User: The target is the putative pterin-4-alpha-carbinolamine dehydratase from Saccharomyces cerevisiae.

Target sequence: MHNKIVRIASSALTGGKLLEKLKPLTRWEVQWDPNKTKCLGITREVTFKDYETTWAFLTRVSMRSHLWGHHPLIHTSYTWVKLELHTHDIDPKDGAHSQLSDIDVRMAKRIDSYIDEMTT

Starting minibinder: SPAEREDRQLFDLFRRHLRQAYEEAREAGDEEKLIAAYRFLVDTARENGMLPPRLERRIRRLFERYLRRYRQ

Predicted structure:
């Protein structure tokens, strides 16, 4: 086993903790389960002014993702980017279903700060 | 104030959640999707001390508007 397993502990956000963590993330769209009681993930879209800025942003996200061992799903075309944050494997009884966790929220806040810095 | 900002953030989260639930209720022909979303939000926030009476009344009025709209 390599010593690069630096997992930031993650647990599913439910109940009041979920609401507390979601309420400041006003620029993220929330993906709810069909029963509207679980947050499966959050997404944000952004378009940058040019290609260089777009890839500078994606580079920052990628480097943070590697450091934290947690990677968003990234969609990009030219200057458009869509980011999806969610966590698999939180509940082994629930199988392959994703759910929002603390690390997703931490990453979302970091991504928001990058976007704020890079959109003048 | 910080408390007012937090109330606006929570109301905004509830508003967006109810809108999504309303749209899905209409597409599915299933009013319960809207009702269940409202119950979850209110019960969860109340149980965790996040729902002062003024905010609860605002959310209830919003839910009632969506419910009337659905039933028309």
């Amino acid at each position: 086993m390599h010593n690069k397993i630096v997992r930031i502990a993650s647990s599913a956000l439910t109940g009041g903790k979920l609401l507390e963590k979601l309420k400041p993330l006003t620029r993220w769209e929330v993906q709810w389960d069909p029963n509207k009681t679980k947050c499966l993930g959050i997404t944000r879209e952004v378009t940058f002014k040019d290609y260089e800025t777009t890839w500078a942003f994606l580079t920052r996200v990628s480097m943070r993702s590697h450091l934290w061992g947690h990677h968003p799903l990234i969609h990009t075309s030219y200057t458009w980017v869509k980011l999806e944050l969610h966590t698999h494997d939180i509940d082994p009884k629930d199988g392959a279903h994703s759910q929002l966790s603390d690390i997703d929220v931490r990453m979302a806040k970091r991504i928001d700060s990058y976007i704020d810095e890079m959109t003048t | 104030s910080p408390a007012e900002r937090e109330d606006r953030q929570l109301f905004d989260l509830f508003r967006r959640h109810l809108r999504q639930a309303y749209e899905e209720a209409r597409e599915a022909g299933d009013e319960e999707k809207l009702i269940a979303a409202y119950r979850f939000l209110v019960d969860t926030a109340r149980e965790n001390g996040m729902l002062p009476p003024r905010l609860e009344r605002r959310i209830r009025r919003l839910f009632e508007r969506y419910l009337r709209r659905y039933r028309q």

Model: Every structure and effect described here comes from computational prediction, not measurement.

User: What does changing the binder's leucine 13 to arginine do?

Model: This mutant is expected to be a much weaker binder. Leu13, in helix 1, rests against the target's Leu19 and Leu22, whereas arginine yields no reliable pose. A charge probably suits that hydrophobic patch poorly.

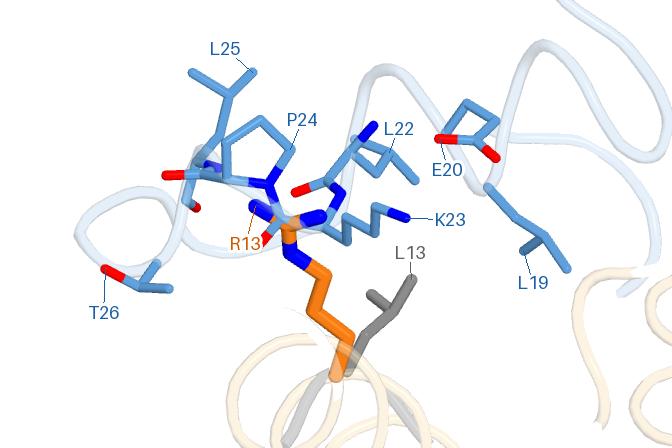
Leucine 13 to arginine, overlaid on the earlier pose, with the old side chain gray, the new one orange, and target residues including Leu19 and Leu22 blue. Here and below, any dashes link polar atoms that lie close in one sampled model; a bond that most other predictions lack is treated as absent in the text.

User: And glutamine 9 to isoleucine?

Model: Again, a much weaker binder is expected. Gln9, in helix 1, lies against target Lys23 and Pro24, and the mutant cannot be placed with confidence. This spot may prefer a flexible, polar side chain.

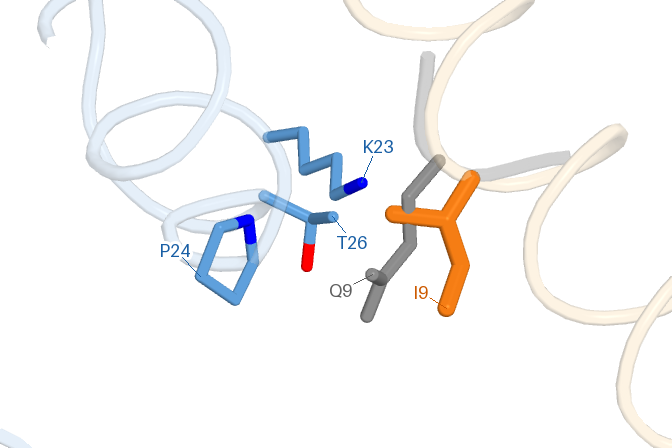
Glutamine 9 to isoleucine, overlaid on the earlier pose beside target Lys23 and Pro24.

User: What about phenylalanine 40 to tryptophan?

Model: This is expected to be a much stronger binder, and it becomes the current lead. In helix 2, Phe40 meets target Trp32 and Thr37. Tryptophan keeps both and also reaches target Leu19, so its larger ring probably fills the space better. Elsewhere, binder Gln9 gains contact with target Thr26, and binder Gln20 hydrogen-bonds to target Glu29.

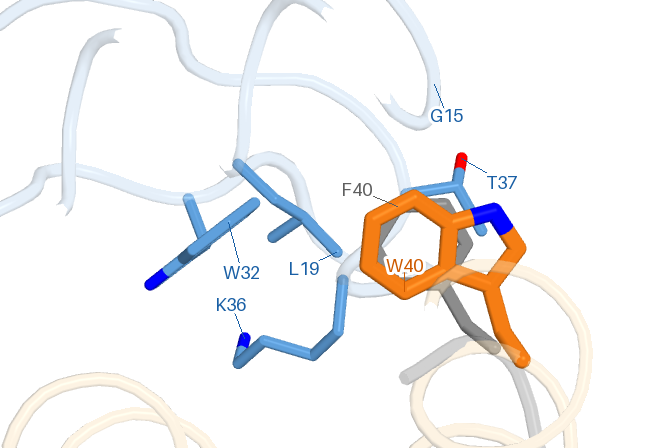
Phenylalanine 40 to tryptophan, with target Leu19, Trp32 and Thr37.

User: Lysine 33 to tryptophan?

Model: The prediction is a much weaker binder than the current lead. Lys33, in helix 2, only grazes target Pro34, yet the mutant has no dependable pose. So slight a contact does not explain the loss.

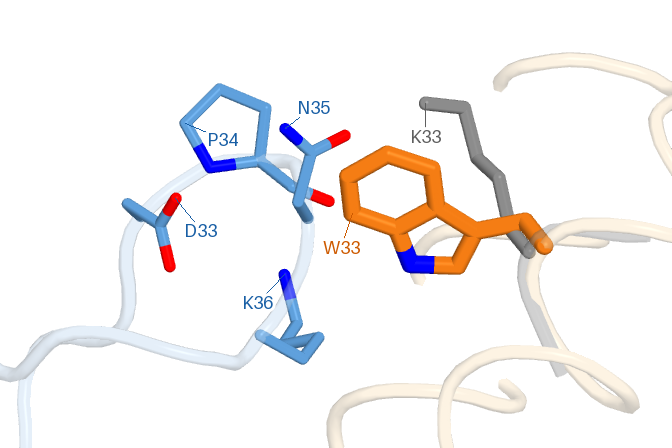
Lysine 33 to tryptophan, overlaid on the earlier pose near target Pro34.

User: How does asparagine 48 to alanine fare?

Model: It is expected to be a stronger binder and is carried forward. Asn48, in helix 2, sits against target Gly16, which alanine hardly reaches, and binder Gln20 loses its bond to target Glu29. The contacts do not explain the gain, though a small residue may fit more easily against the target's backbone.

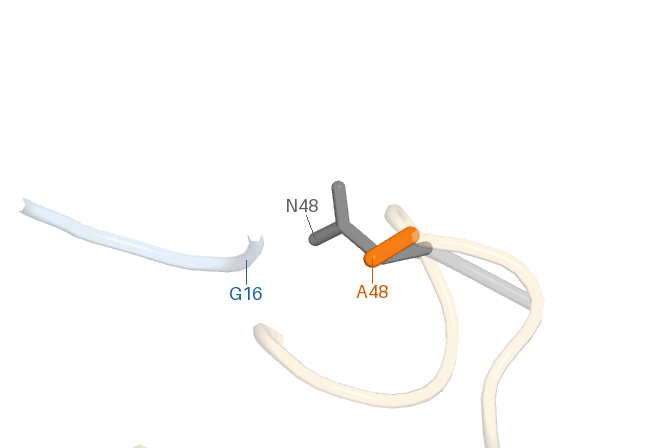
Asparagine 48 to alanine, with target Gly16.

User: Glutamine 20 to isoleucine?

Model: A much weaker binder is expected. From helix 1, Gln20 hydrogen-bonds to the backbone of target Val30. Isoleucine leans on target Lys36 instead, and binder Ala37 loses contact with that lysine. The missing hydrogen bond is a likely cause.

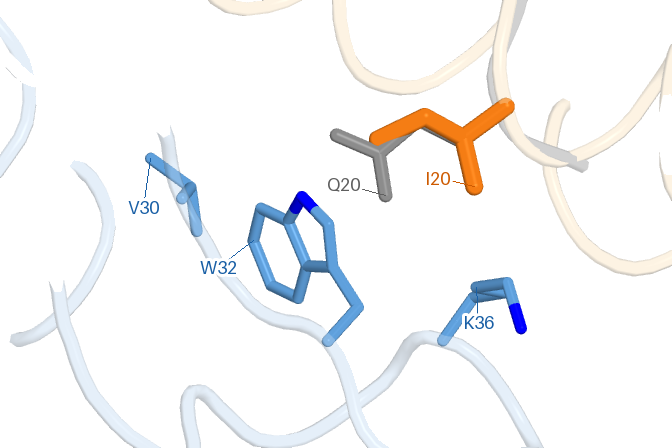
Glutamine 20 to isoleucine, with target Val30 and Lys36.

User: What happens with leucine 13 to tryptophan?

Model: It is expected to give a far weaker binder. Leucine's fit against target Leu19 and Leu22 gives way to an uncertain pose. Tryptophan is hydrophobic too, but presumably too bulky.

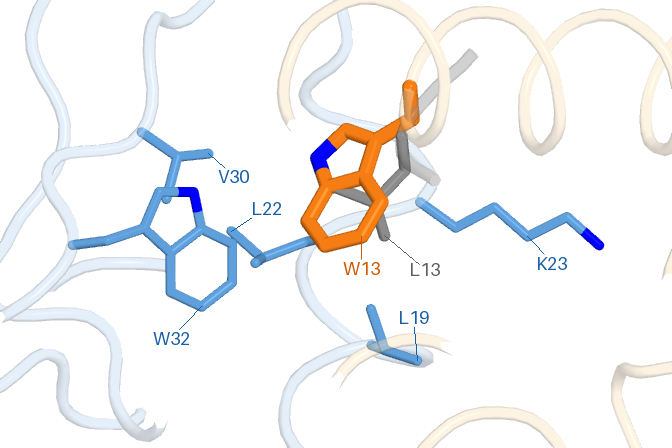
Leucine 13 to tryptophan, with target Leu19, Leu22 and Trp32.

User: Alanine 21 to serine?

Model: Predicted binding is about the same, so the current lead stays. Either residue in this helix 1 position just brushes target Lys36. Binder Glu6 loses its packing against target Lys23, at no evident cost.

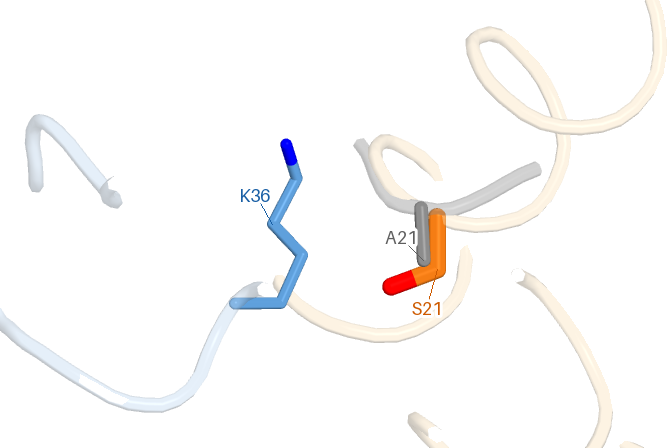
Alanine 21 to serine, with target Lys36.

User: And tryptophan 40 to threonine?

Model: This mutant is expected to be a much weaker binder. Trp40 covers target Trp32 and Thr37, while threonine leaves the binder without a convincing placement. It is probably too small to span that surface.

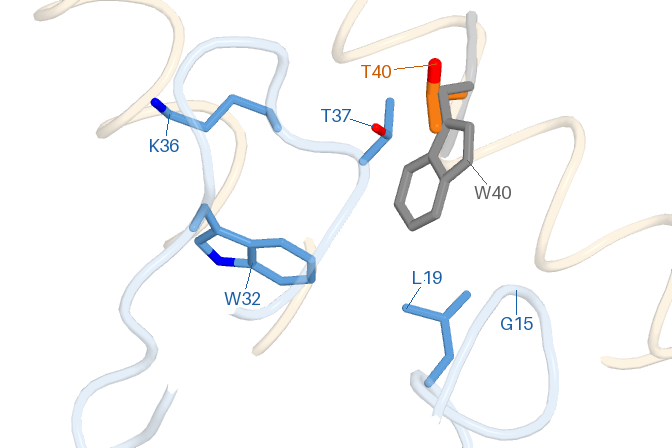
Tryptophan 40 to threonine, overlaid on the earlier pose beside target Trp32 and Thr37.

User: Alanine 45 to leucine?

Model: The expectation is a far weaker binder. Ala45, in helix 2, scarcely meets target Leu19, and leucine presses against it. Added contact does not account for the loss, though the larger side chain may crowd its neighbors.

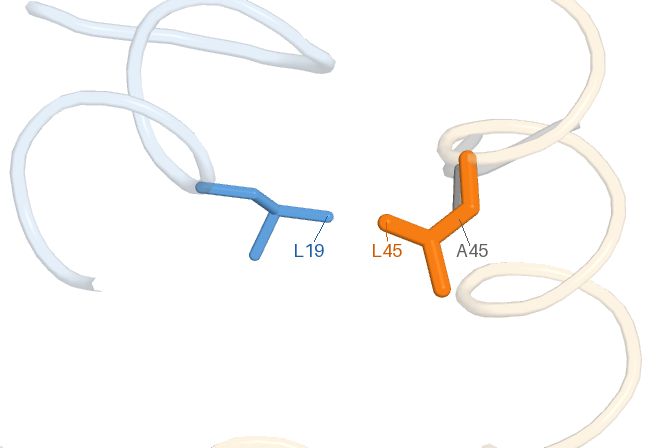
Alanine 45 to leucine, with target Leu19.

User: What about glutamate 6 to serine together with leucine 41 to phenylalanine?

Model: The pair is expected to make a stronger binder, and both substitutions join the current lead. In helix 1, Ser6 hydrogen-bonds to target Lys23, replacing glutamate's salt bridge and packing. In helix 2, Phe41 settles onto target Leu19, which leucine only skimmed. Binder Gln9 also gains contact with target Pro24, and binder Met50 with target Lys23. Neither substitution can be credited alone.

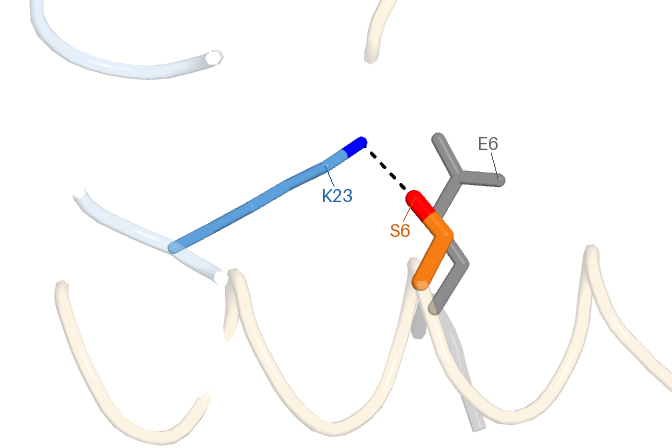
Glutamate 6 to serine, with target Lys23.

User: Leucine 13 to asparagine, plus arginine 19 to serine?

Model: A much weaker binder is predicted. Asn13 hydrogen-bonds to the backbone of target Leu22 but gives up leucine's hydrophobic packing. Binder Arg16 trades its backbone bond with target Trp28 for contact with Thr26, and binder Met50 leaves target Lys23. Binder position 19, in helix 1, has no stable target contact either way, so position 13 is the likelier cause.

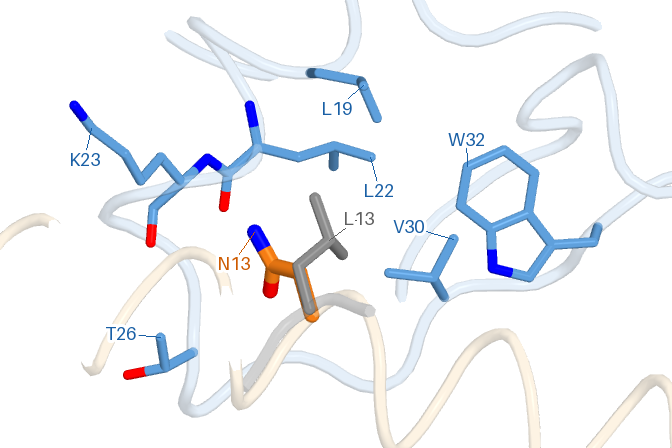
Leucine 13 to asparagine, with target Leu19, Leu22 and Thr26.

User: Leucine 10 to tryptophan with histidine 17 to isoleucine?

Model: Together they are expected to yield a much weaker binder. Both lie in helix 1, where Leu10 lightly touches target Leu19 and Lys23, and His17 nestles against target Trp32 and Lys36, hydrogen-bonding to the lysine's backbone. The mutant has no trustworthy pose. Added bulk, the loss of histidine's polar ring, or both could be responsible.

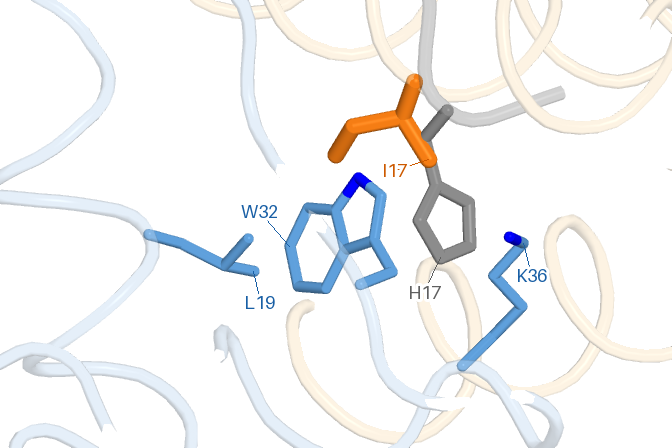
Histidine 17 to isoleucine, with target Trp32 and Lys36.

User: Serine 6 to tyrosine?

Model: This is expected to be a weaker binder than the current lead. Tyrosine lies against target Lys23 without serine's hydrogen bond, suggesting that a polar interaction serves better here than packing alone.

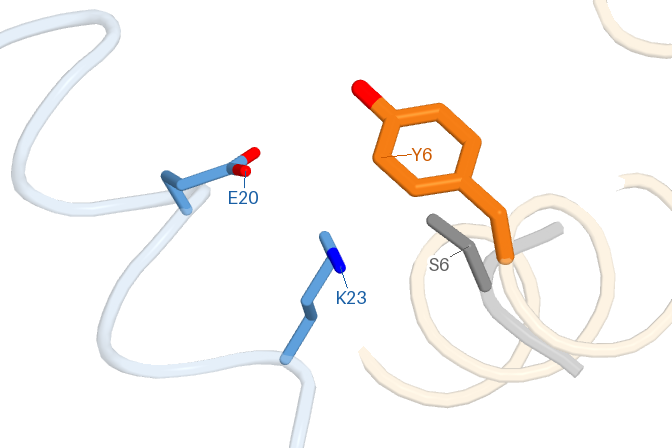
Serine 6 to tyrosine, with target Glu20 and Lys23.

User: How about leucine 13 to phenylalanine and alanine 45 to valine?

Model: That combination is expected to be a far weaker binder. Phe13 keeps target Leu19 and Leu22 and adds Trp32, while Val45, like alanine, hardly touches target Leu19. Binder His17 gains a hydrogen bond to target Trp32, but binder Arg16 and Gln20 lose theirs to the target's backbone, and binder Met50 loses target Leu19. Extra bulk may disturb the surrounding fit, though the two substitutions cannot be separated.

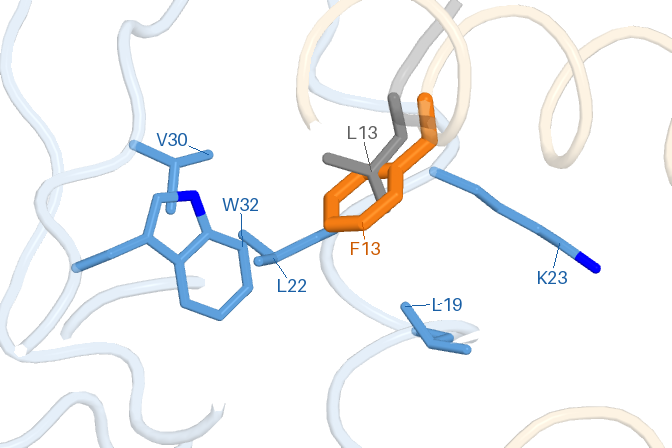
Leucine 13 to phenylalanine, with target Leu19, Leu22 and Trp32.

User: Leucine 13 to serine?

Model: Here too, a much weaker binder is expected. Serine only grazes target Leu22 and Lys23, and binder Met50 loses contact with that lysine. Serine seems too short and polar to cover target Leu19 and Leu22 as leucine does.

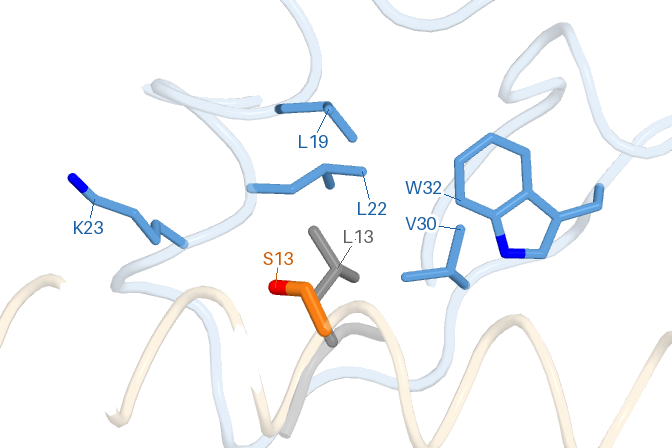
Leucine 13 to serine, with target Leu19, Leu22 and Lys23.

User: Tryptophan 40 to serine?

Model: The substitution is expected to make a much weaker binder. Tryptophan spans target Leu19, Trp32 and Thr37, whereas serine merely brushes target Lys36 and Thr37. The pose shifts, binder His17 loses its packing and hydrogen bond with target Lys36, and binder Gln20 loses its bond to target Val30. The large ring apparently helps hold helix 1 in place as well.

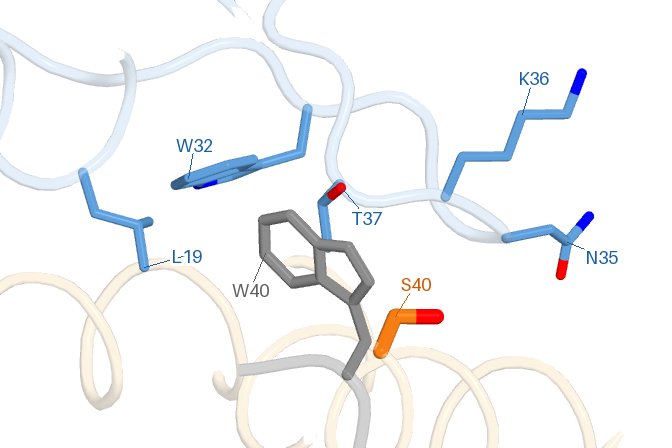
Tryptophan 40 to serine, with target Leu19, Trp32, Lys36 and Thr37.

User: Methionine 50 to leucine?

Model: An about equally strong binder is expected, and the current lead is kept. Met50, in a loop, contacts target Leu19, Glu20 and Lys23. Leucine retains only Glu20, while binder Ala48 gains packing against target Gly16, which may compensate.

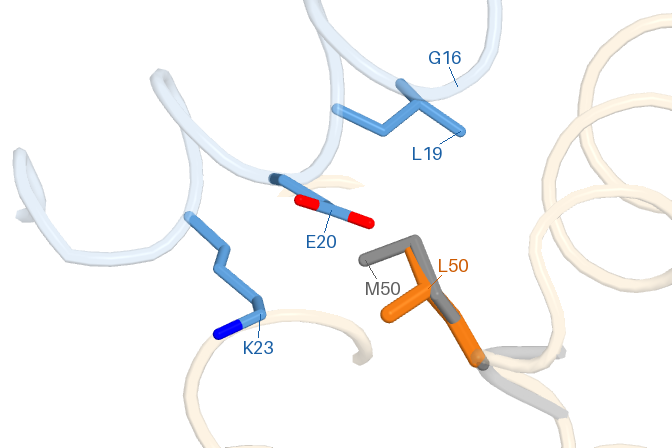
Methionine 50 to leucine, with target Gly16, Leu19, Glu20 and Lys23.

User: Which design is best overall?

Model: It combines glutamate 6 to serine, phenylalanine 40 to tryptophan, leucine 41 to phenylalanine and asparagine 48 to alanine. Its interface is confidently modelled, and it is expected to be a much stronger binder than the start.

Final sequence: SPAERSDRQLFDLFRRHLRQAYEEAREAGDEEKLIAAYRWFVDTAREAGMLPPRLERRIRRLFERYLRRYRQ

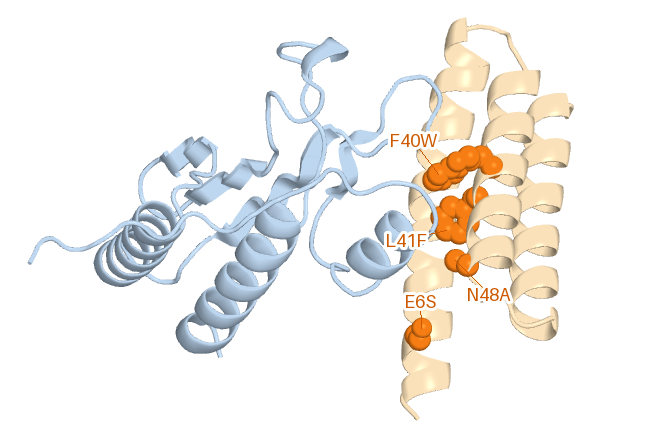
The final complex, with the target pale blue, the binder pale orange and side chains that differ from the start as orange spheres.

User: What does this target want from a binder?

Model: The predictions favor well-sized hydrophobic side chains over the target's Leu19, Leu22 and Trp32. On the binder, that means leucine at 13 and tryptophan at 40, with Phe41 and Thr44 also meeting target Leu19.

Around that core, they favor polar binder residues. Arg16, His17 and Gln20 hydrogen-bond to the target's backbone at Trp28, Lys36 and Val30, respectively. Ser6 and Gln9 engage target Lys23, and binder Glu24 forms a salt bridge with target Lys36. Alanine suits binder positions 45 and 48, while 50 accepts methionine or leucine.

The predictions disfavor charged, small polar or bulky aromatic residues at binder position 13, small polar ones at 40, isoleucine at 9 or 20, tyrosine at 6, tryptophan at 33 and leucine at 45.